The surface this binder covers on its target, a YolD-like protein from Paenibacillus, has two parts: the side of a helical stretch at the N-terminus, and a neighbouring acidic loop that runs into a strand.

The target sequence is: MDNAHLDLIEQQAHQVSLNFRNRYRRPKPNLDQSDRDRIVDVLVESLGLHCTVHLRLYHEFEDCVVIGVIDKINPYTRLFLVDGEWFNIEDVIKATIET

The starting binder, a 77-residue miniprotein, is: DEEEEKRAEEYLEAFNEEVEKLELSEKKKKQVKKLGKKNMKKAKKIIKEQKKNKKHIVKTFSTAMTPLLEAIFEVAQ

Predicted complex (target, then binder):
């Protein structure tokens, strides 16, 4: 096996990787103001009533789900706190209260 | 509930389509697909453990894609 053969293999694997990324890249959803208001309402309700929420956050490839109680909301940084970790309000694309 | 695992199955099918386009002999293409399927079984277990551990990110795409690409390297060398 020489270096030219290894380079071809690497080029082909890299092309498969690019094809996968292009095929499965998810665009950020275009949320209207009604959707955004509804999400904020869920976050605020959890903050006030300490109810558990299920949040789906935008990620272009992976599944990002946050489940827990909103402990803090910082309106200036646009961040919220769950289980000691801060998340960006603008990344939330779906929010439901656990029943 | 099993959506991440179903997505992993979709990735395997798409991988097999991409393998058919590679500059490899038909024998090696079959070997890549077979090894990819074996590697995907391991990847599904890892994805399942990520969900079980309540991780905020289940890395379905990355966990599936890496061992599929490795199958190309292992067969082609």
């Amino acid at each position: 096996m020489d270096n030219a053969h290894l380079d071809l293999i690497e080029q082909q694997a890299h092309q498969v990787s690019l094809n996968f990324r292009n095929r499965y890249r998810r665009p950020k959803p275009n949320l209207d103001q009604s959707d955004r208001d509804r999400i904020v309402d869920v976050l605020v309700e959890s903050l006030g009533l300490h109810c558990t929420v299920h949040l789906r956050l935008y990620h272009e490839f992976e599944d990002c789900v946050v489940i827990g109680v909103i402990d803090k909301i910082n309106p200036y940084t646009r961040l919220f706190l769950v289980d000691g970790e801060w998340f960006n309000i603008e990344d939330v694309i779906k929010a439901t209260i656990e029943t | 509930d099993e959506e991440e695992e179903k997505r992993a199955e979709e990735y395997l099918e798409a991988f097999n389509e991409e393998v058919e386009k590679l500059e490899l002999s038909e024998k090696k293409k079959k070997q890549v697909k077979k090894l990819g399927k074996k590697n995907m079984k391991k990847a599904k277990k890892i994805i399942k453990e990520q969900k079980k551990n309540k991780k905020h990110i289940v890395k379905t795409f990355s966990t599936a894609m890496t061992p599929l690409l490795e199958a190309i390297f292992e067969v082609a060398q």

The binder's first and third helices lie against the target's helical face, while its residues 56 to 62 follow the loop and strand. Every structure and outcome here is a computer prediction, not a measurement. We compare each mutant with the parent sequence, the best design so far, which changes only when a mutant ranks higher.

## R7Q and F61Y

Binder R7 forms a salt bridge with target D63. Binder F61 rests against the target's F20, R21, Y24 and its own F61. Together, R7Q and F61Y are predicted to be tolerated. Q7 only grazes D63, but Y61 keeps the aromatic contacts and hydrogen-bonds to the target's R21 backbone. The salt bridge may be dispensable, or the new bond may offset its loss.

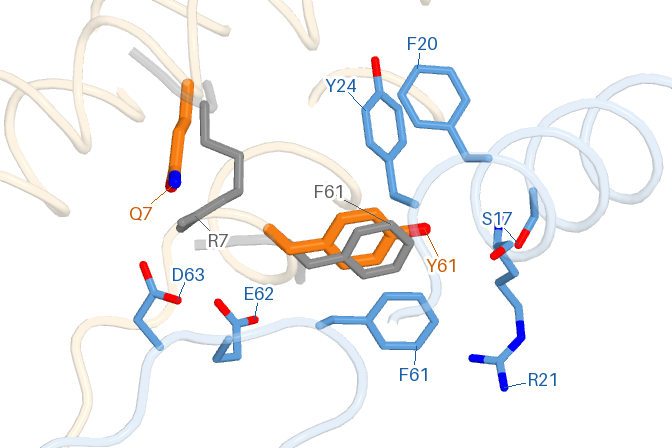
F61Y and R7Q near target F20, R21, Y24, F61 and D63, with old side chains gray, new ones orange and target residues blue. Here and below, any dashes link polar atoms that lie close in one sampled model; the text counts only contacts that most of the models share.

## F61N and M65Q

F61N replaces that same binder ring, and M65Q replaces a methionine that brushes target S17, F20 and R21. This mutant ranks far lower, with no reliable bound arrangement. Polar amides are probably poor partners for the aromatic patch, though we cannot divide the blame between them.

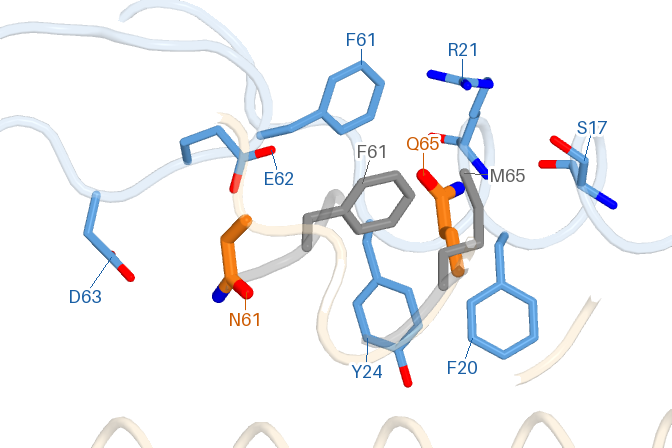
F61N and M65Q, laid onto the parent's pose, beside target S17, F20, R21, Y24 and F61.

## K59S and F73L

Binder K59 leans on target E62, and F73 covers target I9, E10 and A13. With K59S and F73L, the ranking is essentially unchanged. Serine hardly reaches E62, while leucine still meets E10 and A13. Apparently neither the lysine's charge nor the ring is essential.

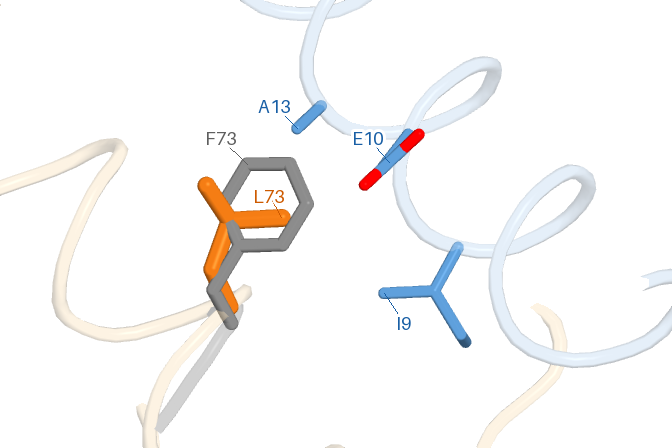
F73L beside target I9, E10 and A13.

## I72V and F73Q

I72V shortens a binder side chain that touches target V16, and F73Q puts an amide next door, where the ring meets target I9, E10 and A13. The pair is predicted to bind more weakly. Both new residues pack only against A13, so thinner hydrophobic coverage of the target helix is a plausible cause.

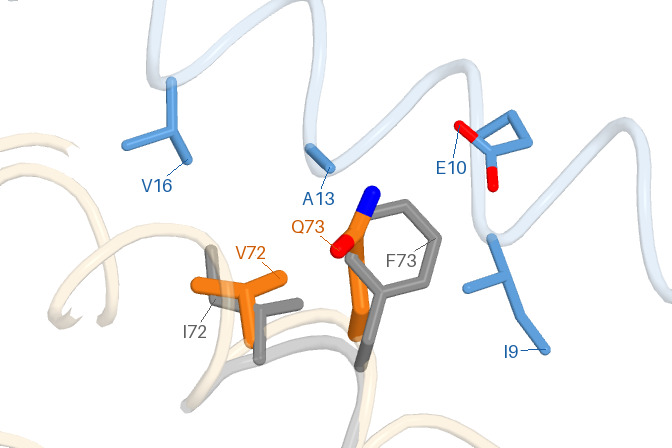
F73Q and I72V with target I9, E10, A13 and V16.

## R7L and I72V

Here I72V, at the contact with target V16, comes with R7L, at the salt bridge to target D63. The mutant ranks lower. L7 finds no lasting partner, and V72 again shifts to target A13. Two weaker mutants share the valine, which casts suspicion on it, although neither tests it alone.

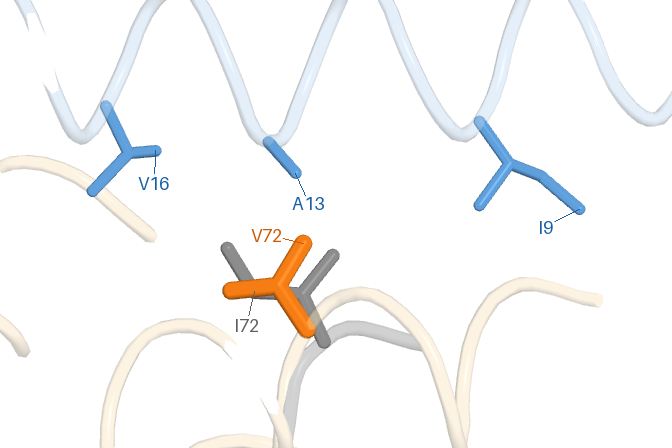
I72V with target I9, A13 and V16.

## K21G and I57G

Binder K21 has no consistent target contact, whereas I57 lies against target E62 and C64. K21G and I57G leave predicted binding about where it was. G57 skims target D63 and V65, binder H56 loses its backbone bond to V65, and binder K55 gains a salt bridge with target D83. This loop seems able to trade one contact for another.

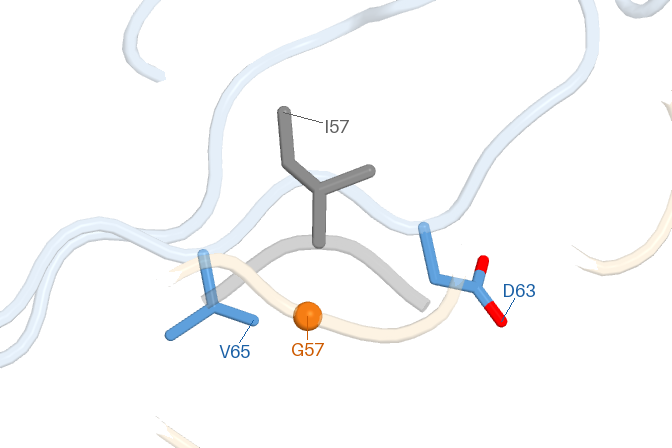
I57G near target D63 and V65, with the old binder laid onto the new pose.

## F15R and E18Q

In the binder's first helix, F15 contacts target F20, while E18 lies against target V16, N19 and F20 and hydrogen-bonds to N19. F15R with E18Q is predicted to be severely damaging, and no convincing complex emerges. Glutamine can still form hydrogen bonds, so a charged arginine beside F20 is the likelier problem, but that remains an inference.

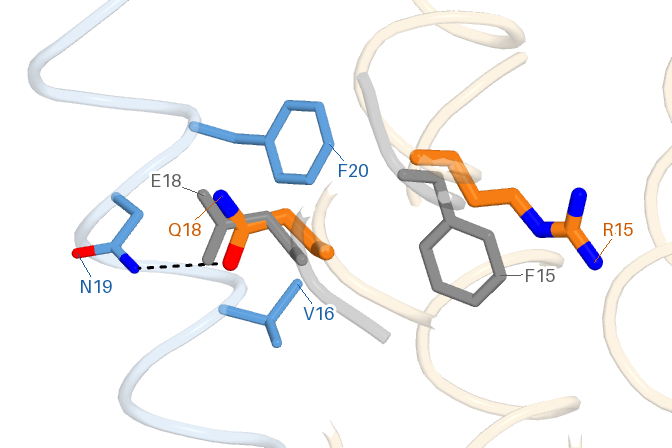
E18Q and F15R beside target V16, N19 and F20.

## F73V and Q77W

F73V shrinks the binder residue over target I9, E10 and A13. Q77W enlarges the last residue, which just reaches target M1 and I9. The combination ranks about level with the parent sequence. V73 makes only faint contact, while W77 spreads over target M1, H5 and L6, perhaps making up the difference.

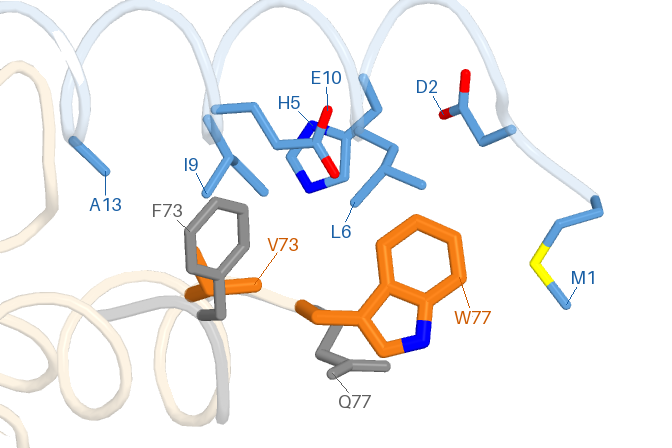
Q77W and F73V along target M1, H5, L6, I9, E10 and A13.

## E18F and L22T

E18F replaces the binder's hydrogen-bond partner for target N19, and L22T replaces a leucine resting on target Q12. Predicted binding is much weaker, and the binder has no dependable placement. Phenylalanine cannot supply that hydrogen bond, and threonine offers less nonpolar surface than leucine. Either could matter.

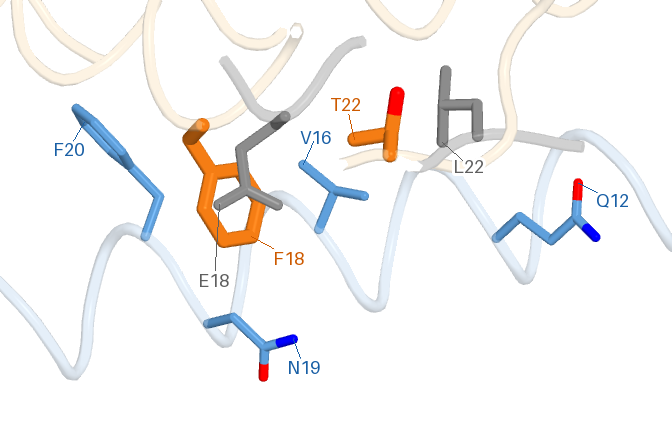
E18F and L22T beside target Q12, V16, N19 and F20.

## K59F and T60P

Binder K59 touches target E62, and T60, at the start of the third helix, hydrogen-bonds to E62 through its backbone. K59F with T60P ranks far lower. Both new residues scarcely meet E62, and binder S62 loses its side-chain bond to it. Proline has no backbone NH to donate, so it probably disrupts the way this helix end holds the glutamate.

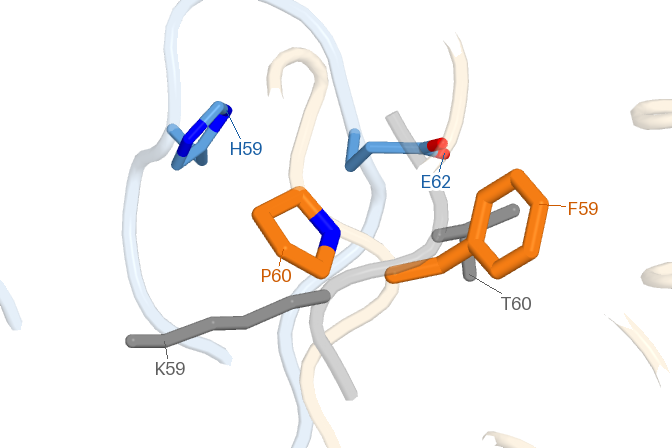
T60P and K59F near target H59 and E62, with the old binder laid onto the new pose.

## F15P and I57L

F15P replaces a binder ring that contacts target F20, and I57L reshapes the side chain on target E62 and C64. The mutant is predicted to be damaging. L57 keeps both contacts, but P15 nearly loses F20, and binder F61 and L69 lose target Y24 and V16, respectively. A proline within the first helix likely distorts it and loosens the surrounding packing.

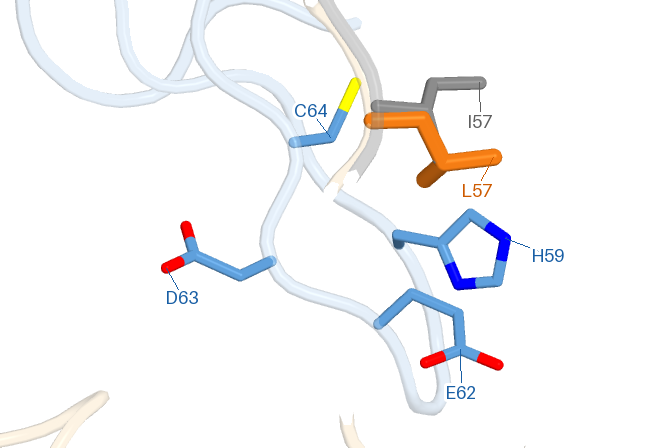
I57L with target H59, E62, D63 and C64.

## Y11R and S62V

Binder Y11 lies across target F20 and Y24, and S62 bonds to target E62 through both backbone and hydroxyl. Y11R with S62V is predicted to bind far more weakly, with no credible docking. The mutant gives up an aromatic ring at one site and a polar side chain at the other, and either loss could be responsible.

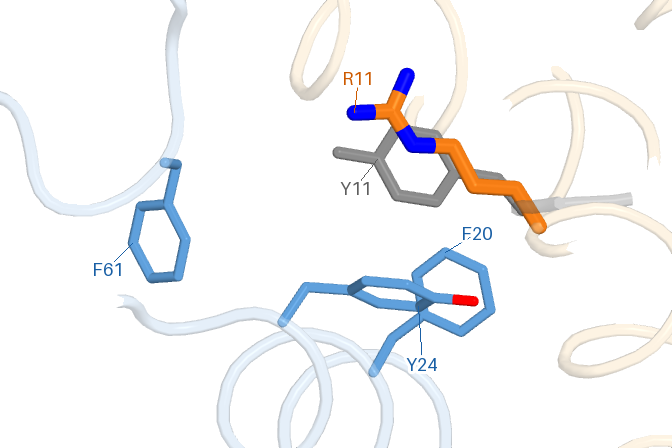
Y11R beside target F20, Y24 and F61.

## A8T and E23T

Binder A8 makes no regular target contact. E23, in a loop, touches target Q12 and bonds to it through the backbone. A8T with E23T ranks higher and becomes the parent sequence. T8 still has no steady partner. T23 keeps the backbone bond, adds another to target H5, packs against target L8 and gives Q12 a side-chain hydrogen bond. Binder L24 also reaches target I9. Threonine's compact hydroxyl and methyl seem to suit this mixed surface, though A8T may help indirectly.

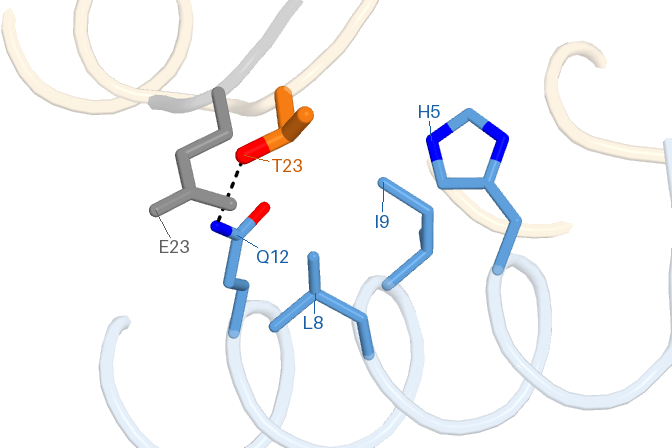
E23T among target H5, L8, I9 and Q12.

## H56F and M65L

Binder H56 pairs its backbone with target V65 and rests on target V66 and F87, while M65 now contacts target F20. H56F with M65L is predicted to be advantageous, and we carry both forward. F56 keeps the backbone bond and lies against target E85 and F87; L65 stays on F20. A more hydrophobic ring may suit the strands, and leucine is less flexible than methionine, but the contacts change too little to settle the cause.

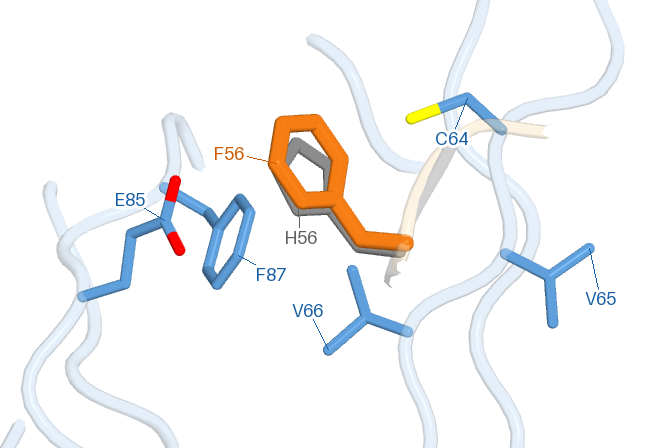
H56F against target C64, V65, V66, E85 and F87.

## K59E and S62F

K59E and S62F alter two binder residues at target E62, one leaning on it and the other hydrogen-bonding to it. The ranking falls far below the parent sequence, and the model finds no trustworthy complex. Likely reasons are an added negative charge beside an acidic loop and a bulky ring where a small hydroxyl sat.

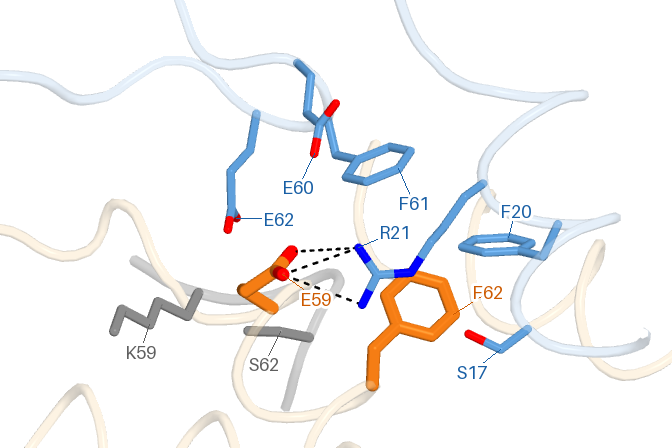
S62F and K59E near target F20, R21, E60, F61 and E62.

## K59H and S62N

The same binder lysine and serine, both touching target E62, now undergo K59H and S62N. These mutations are predicted to be tolerated, and the parent sequence stays. H59 only brushes E62, and N62 keeps just the backbone bond. The serine's side-chain bond therefore looks optional. A small polar residue may be enough, since valine and phenylalanine both appear in much weaker mutants.

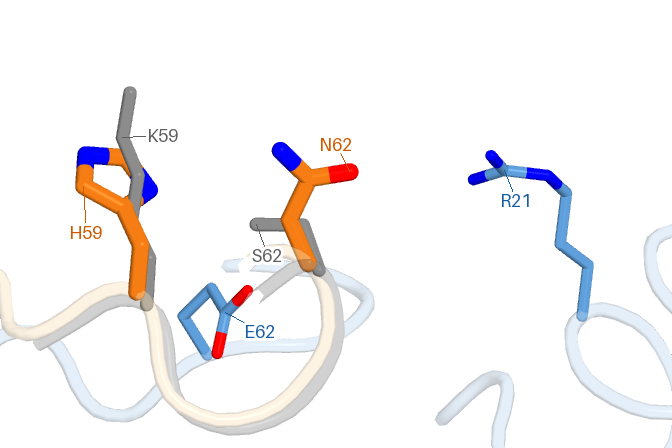
S62N and K59H with target R21 and E62.

## P67L and F73L

Binder P67 sits within the third helix without a stable target contact, and F73 now touches target E10 and A13. P67L with F73L is predicted to bind more tightly, so both are kept. L67 also stays clear of the target, L73 contacts E10, and binder L65 gains target S17. Because F73L appeared earlier without benefit, removing a helix-straining proline is the more appealing explanation, although that earlier mutant had a different background.

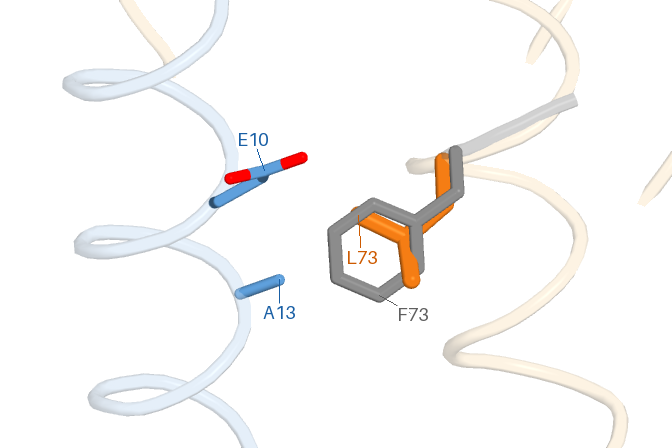
F73L beside target E10 and A13.

## What this target asks of a binder

The best design carries A8T, E23T, H56F, M65L, P67L and F73L. It ranks far higher than the start, and its interface is predicted with confidence.

Its sequence is: DEEEEKRTEEYLEAFNEEVEKLTLSEKKKKQVKKLGKKNMKKAKKIIKEQKKNKKFIVKTFSTALTLLLEAILEVAQ

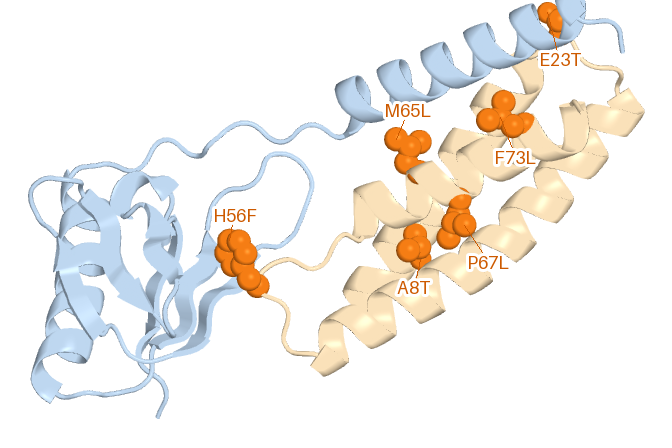
The final complex, with the target pale blue, the binder pale orange and side chains that differ from the start as orange spheres.

With mutations tested in pairs, single-position preferences remain inferences. The predictions favor hydrophobic cover around target F20 and Y24: aromatic rings at binder positions 11, 15 and 61, with leucine at 65. Further along the target helix, they favor keeping binder L69 and I72, glutamate at 18 for target N19, and leucine at 22 and threonine at 23 around target Q12.

At the target's loop and strands, they favor phenylalanine at binder position 56, against target F87, and backbone hydrogen bonds from binder residues 60 to 62 to target E62, with a small polar side chain at 62. Binder positions 7, 57, 59 and 73 accept some variation.

The predictions argue against charged or amide side chains on the aromatic patch, valine at 72, bulky or hydrophobic residues at 62, added negative charge beside the acidic loop, and proline within the binder's helices or where a backbone NH must face the target.